The target was a bacterial antibiotic biosynthesis monooxygenase.

Target sequence: MIKEIAQVEILPGQSADFLAAVNLAVAQVLATATGFVAFEVYKSVERENVFMFEIQWETLADHTIGFRESELFPKWRAIIGPYFASPPQVEHWGRAQPAAGAE

Starting nanobody, numbered sequentially along the chain: EVQLVESGGGLVQPGGSLRLSCAASGYTSGIAGMGWYRQAPGKGREFVAAILSDGSTFYADSVKGRFTISRDNSKNTVYLQMNSLRAEDTAVYYCAALLRSDDGYDYWGQGTQVTVSS

Predicted structure:
């Protein structure tokens, strides 16, 4: 289990249109990806037009190779990419401790 | 470089139809997808529809069932057939092309005006 944390800055004044596009892109693209587990989107309290995607993947390679290098990634970008003011800042996080009941 | 030229916009009555075209020229071999976006006065740029190199299509909920995106690869042209037009569809419609990078869209057209008015 790997968690993708993506900080996304969007063009001003487009939050509602962006979130609608995110819902569409998750339902039609991201949720069909091999190894996809879950998605959440958060709005920054401190900064306007900044959001954070929290995406759970079974493995790092499911995101960085399976999704990012597949035909799914252009589909994802075609829907939400025009809203980005800058490239998303992406990091990957693993559990610091074993998950309860994982073994 | 890729250049995108939109055409087919105009004034139309509610319930009418228009067909927009987006012709791509220049070096087009790296295009992974093309899409349409629209911007009404005082609003953000709204996703409308996209078509990818594998032929798959995507639509915003607000246009699903009324708009159809298609492609003619022999002409490097993407079309947006807009049926059952409503006043809320009034906007400048932009075409965009996506290369296989993880940046945003690489190329945008200048836009074509669509006005739906009785």
């Amino acid at each position: 289990m790997i968690k993708e944390i993506a900080q996304v800055e969007i063009l001003p004044g487009q939050s509602a249109d962006f979130l609608a596009a995110v819902n569409l892109a998750v339902a039609q693209v991201l949720a069909t990806a091999t190894g996809f587990v879950a998605f959440e989107v958060y709005k920054s309290v401190e900064r306007e037009n900044v959001f954070m995607f929290e995406i759970q993947w079974e493995t790092l390679a499911d995101h960085t190779i399976g999704f990012r290098e597949s035909e799914l990634f252009p589909k994802w970008r075609a829907i939400i990419g025009p809203y980005f003011a800058s490239p998303p800042q992406v990091e990957h996080w693993g559990r610091a401790q074993p998950a309860a009941g994982a073994e | 470089e890729v250049q995108l030229v939109e055409s087919g916009g105009g004034l139309v009555q509610p319930g009418g139809s228009l067909r927009l075209s987006c012709a791509a020229s220049g070096y087009t071999s790296g295009i992974a997808g093309m899409g349409w976006y629209r911007q009404a006065p005082g609003k953000g740029r709204e996703f409308v529809a996209a078509i990818l190199s594998d032929g798959s299509t995507f639509y915003a909920d607000s246009v699903k069932g009324r708009f159809t995106i298609s492609r003619d690869n022999s002409k490097n042209t993407v079309y947006l057939q807009m049926n059952s037009l409503r006043a809320e569809d009034t906007a400048v419609y932009y075409c965009a092309a996506l290369l296989r990078s993880d940046d945003g869209y690489d190329y945008w057209g200048q836009g074509t005006q669509v006005t739906v008015s009785s």

All structures and effects described here are model predictions, untested by experiment.

When introduced into the starting binder, A50L/L52E was predicted to impair binding. In CDR2, A50 had grazed target A78 and L52 had rested against target P74 and K75, but the variant could not be placed reliably. Added bulk at 50 or a charge on the packing surface at 52 may have been responsible.

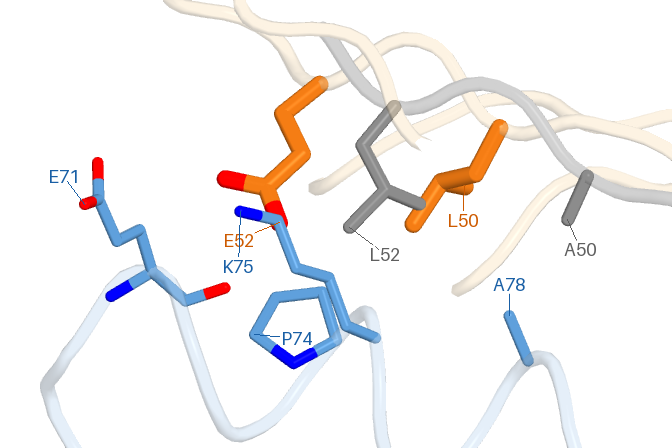
Binder swaps A50L/L52E near target P74, K75 and A78, with old side chains gray, new ones orange and target residues blue. Only one of the repeated predictions is pictured each time, with dashes for its possible hydrogen bonds; the text goes by what most predictions agree on, which may be fewer bonds.

The F58Y/Y59P substitution in CDR2 reduced predicted affinity. F58 had lain against target K75 and I79, while Y59 only brushed target L24. No dependable binding mode emerged, perhaps because the hydroxyl was hard to accommodate or proline distorted the backbone.

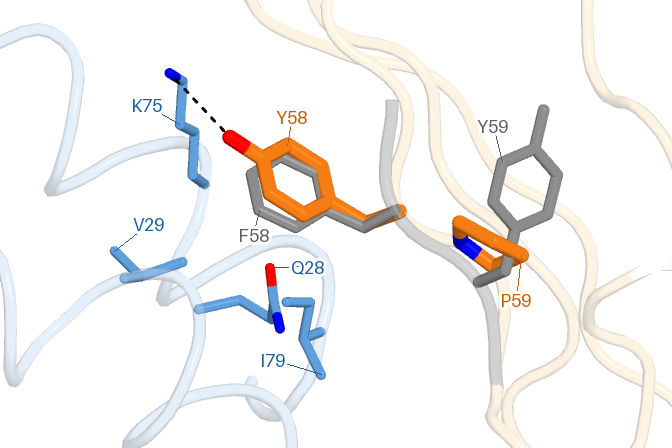
Binder swaps F58Y/Y59P with target Q28, V29, K75 and I79.

With D54Q/Y59I, predicted binding worsened. The first swap removed a CDR2 negative charge near target E71, and the second altered a marginal contact with target L24. Any relief of repulsion was evidently insufficient, and the uncertain placement left the cause open.

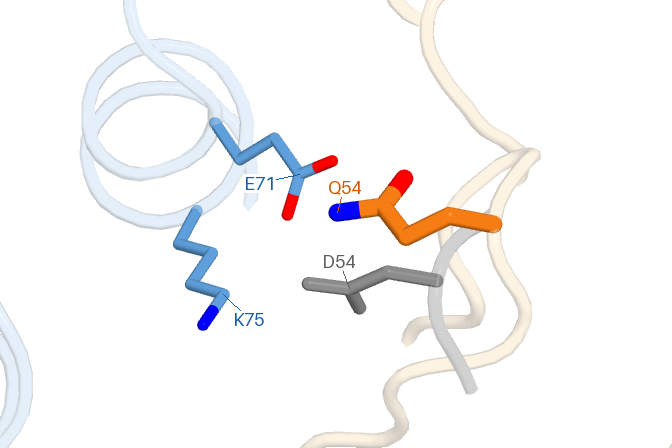
Binder swap D54Q with target E71 and K75.

The CDR3 variant S101W/D103I underperformed the starting design in predicted binding. S101 had skimmed target F73 and R77, and D103 target P87. Larger hydrophobic groups at these peripheral positions produced no well-defined complex.

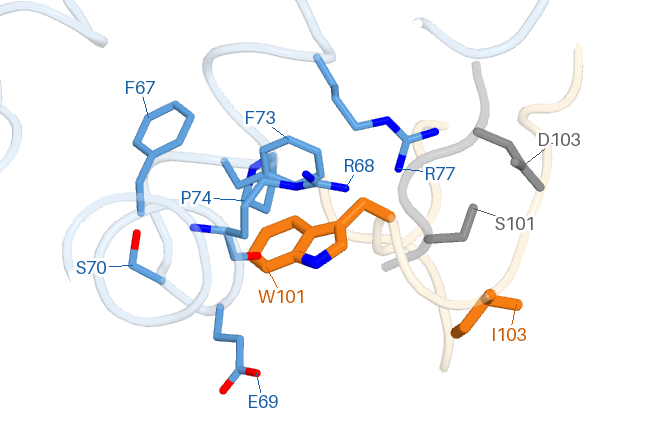
Binder swaps S101W/D103I, laid onto the earlier pose, with target R68, F73 and R77.

D103G/G104W amounted to a predicted downgrade. D103 and G104 had made only glancing contact with target P87 and R77, respectively. Moving the flexible glycine and adding an indole may have reshaped CDR3, although the model was too uncertain to show this.

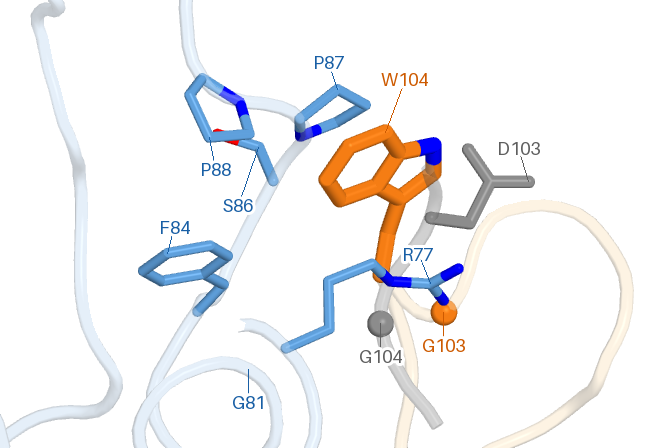
Binder swaps D103G/G104W with target R77, G81 and P87.

Introducing S56L/S101D impaired predicted binding. Serine 56 had lain at the edge of target K75, and serine 101 near target F73 and R77. An acid might have paired with that arginine, but no credible arrangement was found.

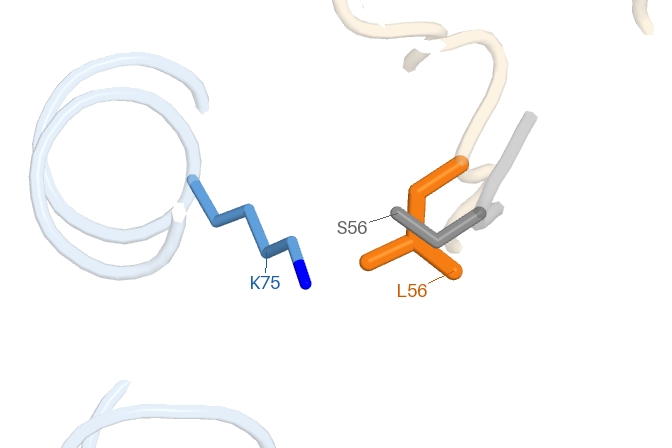
Binder swap S56L with target K75.

The F58Y/G104L substitution lowered computed affinity. It altered the ring lying on target K75 and I79 and added bulk near target R77, leaving the binder's position unresolved. Tyrosine 58 had again accompanied a loss, though never alone. The starting sequence remained the working design.

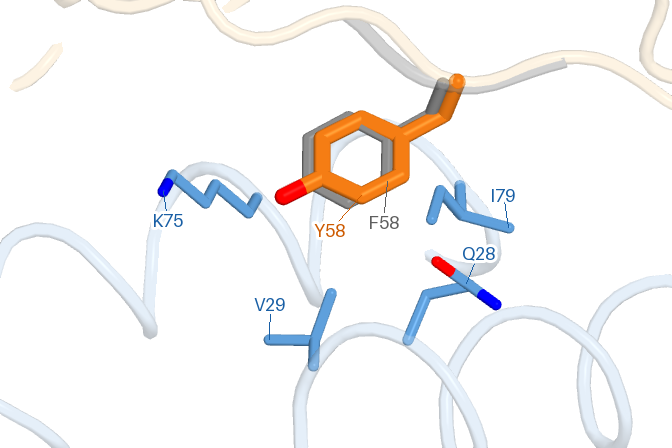
Binder swap F58Y with target Q28, V29, K75 and I79.

For L52W/Y59M/Y105P, predicted binding improved greatly, and this variant became the working design. W52 kept leucine's contacts with target P74 and K75 and extended to A78, suggesting that a broad ring suited this helical surface. M59 still only brushed target L24, and the light contact at 105 moved from target R77 to A78.

The whole binder also shifted. Its framework K43 formed a salt bridge with target D17, and G44 and R45 made backbone hydrogen bonds to target Q14. Binder R45 gave up its bond to target Y83, and binder W108 left target P82. No single swap could be credited.

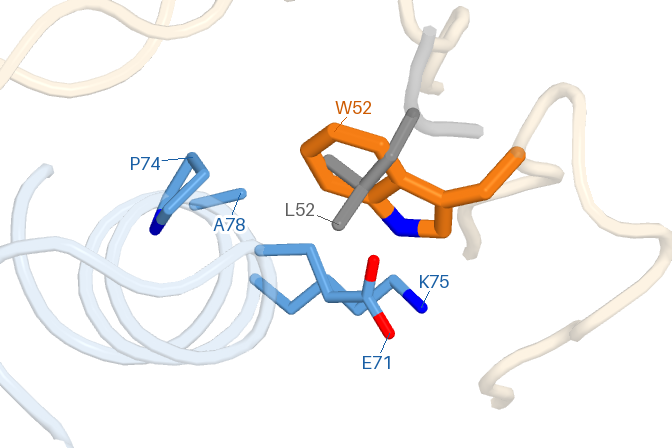
Binder swap L52W with target P74, K75 and A78.

Against this working design, W52K/D54E fell far short in predicted binding and could not be docked convincingly. W52 had covered target P74, K75 and A78, and D54, though near target E71, had formed a salt bridge with K75. Lysine removed the ring and plausibly repelled K75, while the longer acid may have fitted less well.

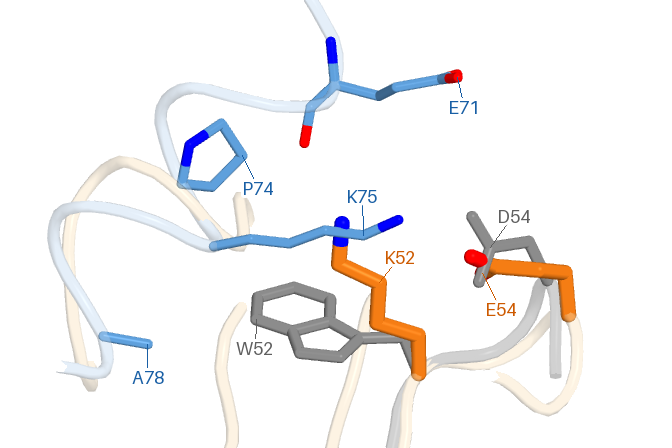
Binder swaps W52K/D54E, laid onto the earlier pose, with target E71, P74, K75 and A78.

F58K/R100N was a severe predicted downgrade. F58 had by then nestled among target Q28, V29, K75 and I79, and R100 in CDR3 had leaned on target E71. The variant had no trustworthy placement. A charge in that largely nonpolar site was probably costly, as may have been the loss of arginine beside an acid.

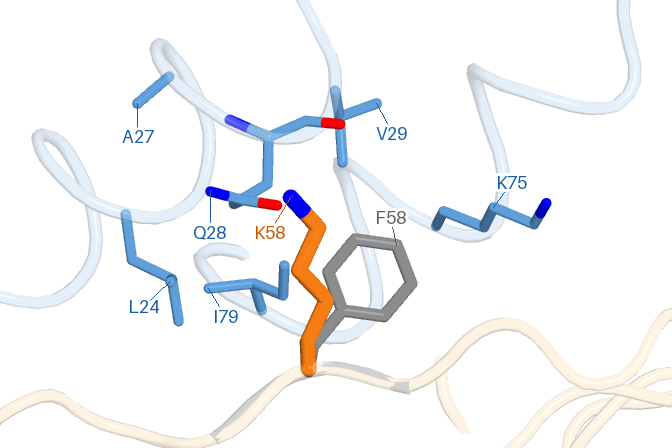
Binder swap F58K, laid onto the earlier pose, with target Q28, V29, K75 and I79.

When introduced into CDR3, D102E/P105A weakened predicted binding. E102 preserved aspartate's salt bridge with target R68 and its packing on F73, but lost the backbone hydrogen bond to R77. A105 made no lasting contact. Framework bonds to target Q14 and Y83 also disappeared, apparently outweighing new contacts from binder A32 and L99.

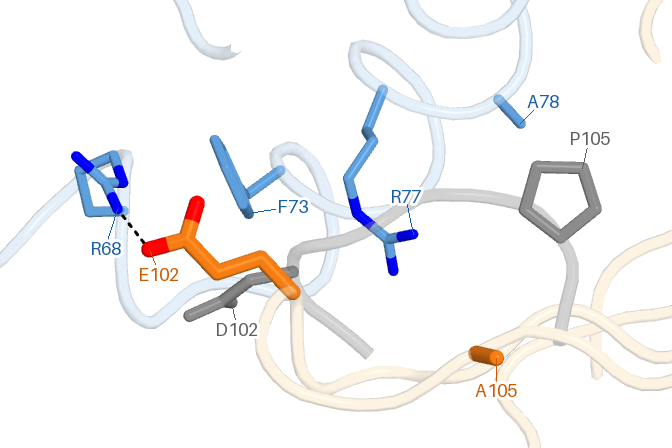
Binder swaps D102E/P105A with target R68, F73, R77 and A78.

The F58L/D102E substitution sharply reduced predicted affinity. L58 reached target Q28 and I79 but no longer V29 or K75, and E102 disengaged from target R68, F73 and R77. Backbone bonds from binder R45 to target Q14 and binder F47 to target Y83 were lost too, suggesting a poorer overall fit.

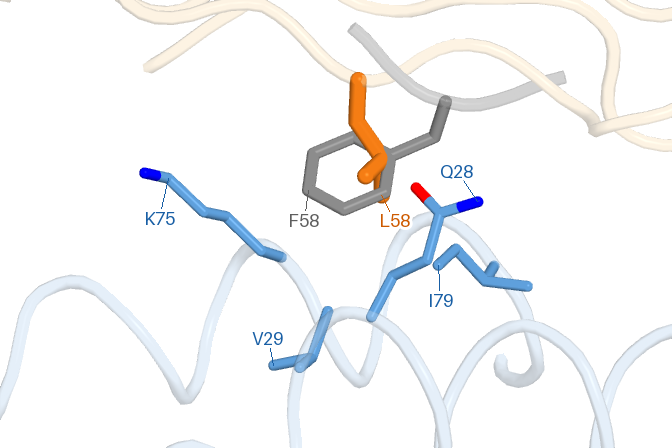
Binder swap F58L with target Q28, V29, K75 and I79.

With L99N/R100I/D102E, predicted binding roughly held, and the working design was kept. I100 abandoned target E71, and E102 retained only faint contact with target R68 and F73. However, N99 gained a backbone hydrogen bond to target R77, and binder D106 formed a salt bridge with it. These gains may have offset the losses.

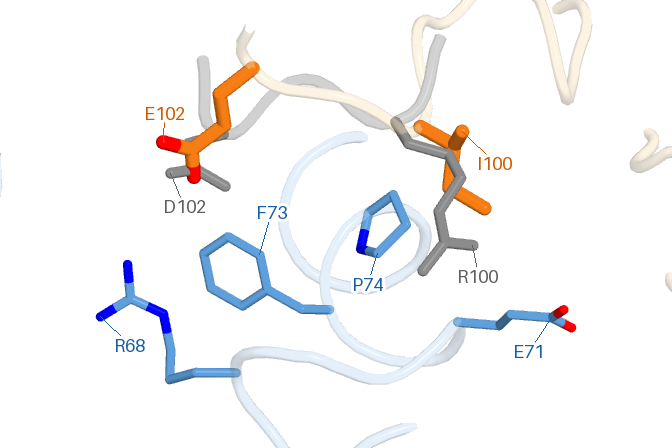
Binder swaps R100I/D102E, with the old binder laid onto the new pose, beside target R68, E71, F73 and P74.

M59Y/G104Y markedly underperformed the working design in predicted binding. The restored Y59 brushed target L24 as methionine had, and Y104 found no steady partner. Backbone bonding to target R77 passed from binder D102 to L99 and S101, and binder G44 released target Q14. These rearrangements did not readily explain so large a decline.

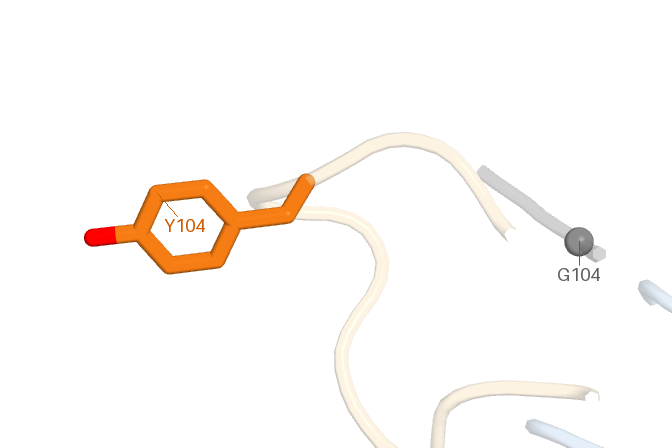
Binder swap G104Y, with the old binder laid onto the new pose and no target residue close enough to draw.

W52F/D102S was a predicted upgrade and became the working design. F52 covered target P74, K75 and A78 as tryptophan had, so the smaller ring seemed sufficient. S102 gave up the salt bridge with target R68 but kept its packing on F73 and backbone bond to R77, which binder S101 now also bonded. The salt bridge thus appeared dispensable, although the swaps' contributions could not be separated.

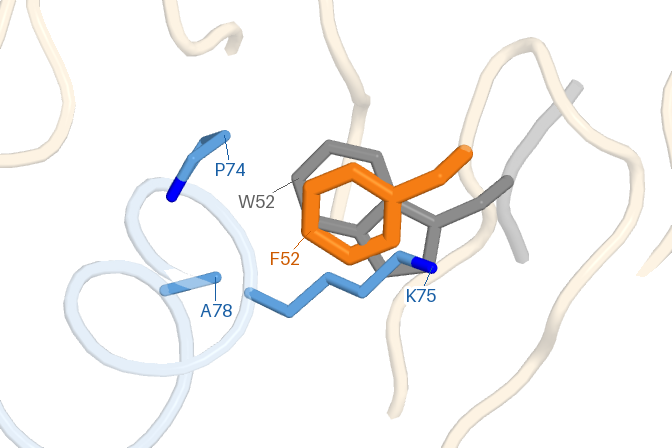
Binder swap W52F with target P74, K75 and A78.

Introducing F58L/G104Y strongly impaired predicted binding. This time L58 retained all of phenylalanine's neighbors, while Y104 lay against target R77 in place of glycine's backbone hydrogen bond. As in the earlier L58 variant, binder R45 and F47 lost their bonds to target Q14 and Y83, hinting that the ring at 58 helped seat the framework.

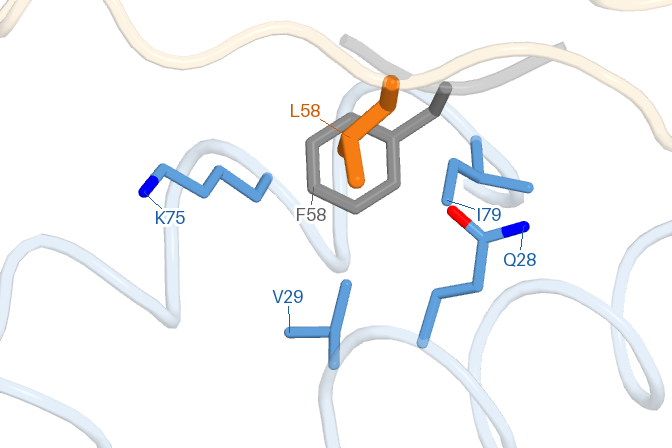
Binder swap F58L with target Q28, V29, K75 and I79.

The F52L/D106I substitution greatly reduced computed affinity and left the complex ill defined. It removed the ring over target P74, K75 and A78, along with a CDR3 acid at the fringe of target R77. The result fitted an aromatic preference at 52, but I106 could also have been responsible.

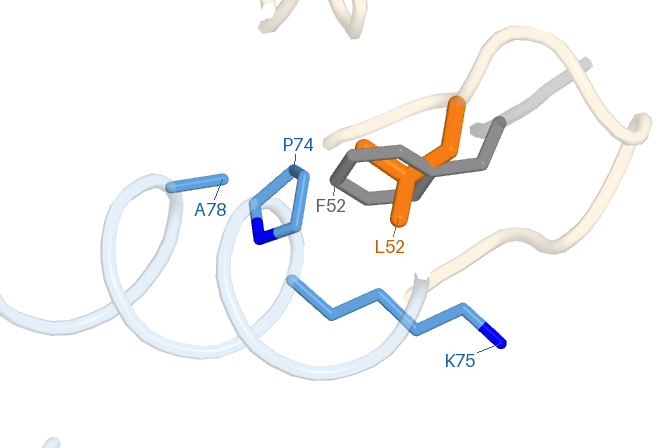
Binder swap F52L with target P74, K75 and A78.

For G104Y/D106F, predicted binding improved, and the variant was carried forward. Y104 kept the backbone bond to target R77 and added packing on F73 and P74. F106 spread across target R77, A78 and P82, where aspartate had scarcely reached. Binder L98 gained target P74, while S101 and S102 released R77 and S102 turned from F73 to a backbone bond with target R68. Since G104Y had appeared in poorer variants, its value probably depended on the accompanying swaps.

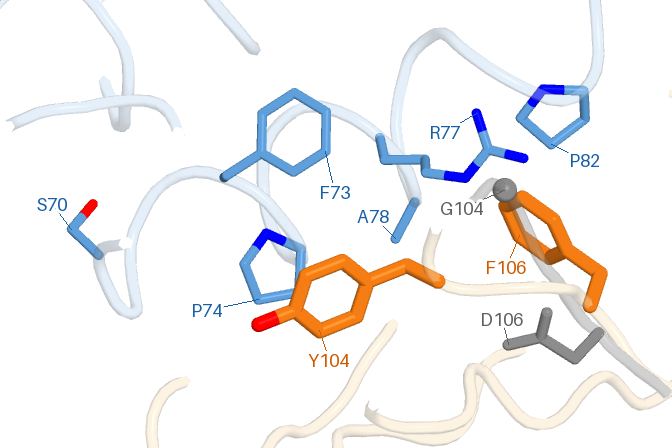
Binder swaps G104Y/D106F, with the old binder laid onto the new pose, beside target F73, P74, R77, A78 and P82.

This variant was the best overall, with a confidently modelled interface and far better predicted binding than the start. It carried L52F/Y59M/D102S/G104Y/Y105P/D106F.

Final sequence: EVQLVESGGGLVQPGGSLRLSCAASGYTSGIAGMGWYRQAPGKGREFVAAIFSDGSTFMADSVKGRFTISRDNSKNTVYLQMNSLRAEDTAVYYCAALLRSSDYPFYWGQGTQVTVSS

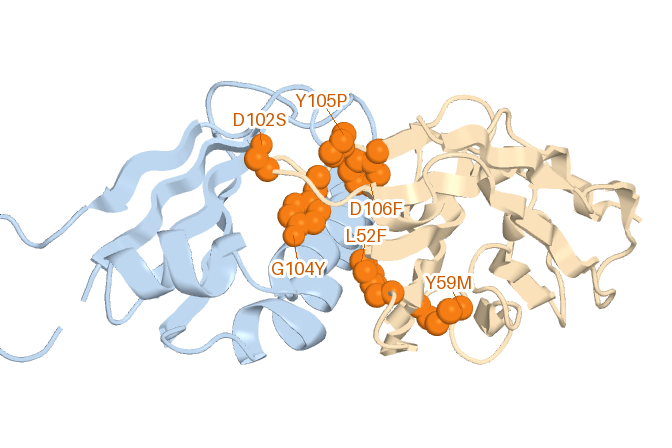
The final complex, with the target pale blue, the binder pale orange and side chains that differ from the start as orange spheres.

The predictions favored aromatic coverage of the target's helical surface from F73 to P82. In the binder, this meant phenylalanine or tryptophan at 52 over target P74, K75 and A78, and phenylalanine at 58 among target Q28, V29, K75 and I79. In CDR3 it meant Y104 together with F106, supported by L98. The framework contributed F47 against target L24, A78 and I79, and Y37 and W108 against target P82.

Around this core, the favored design paired binder K43, D54 and R100 with the opposite charges of target D17, K75 and E71. It also made backbone hydrogen bonds to target Q14, R68, R77 and Y83, and small, polar serine sufficed at binder position 102. The predictions disfavored variants with charge or leucine at binder position 52, any tested replacement of F58, or added CDR3 bulk that found no surface to rest on. Because every swap was tested alongside others, these preferences remained inferences from combinations.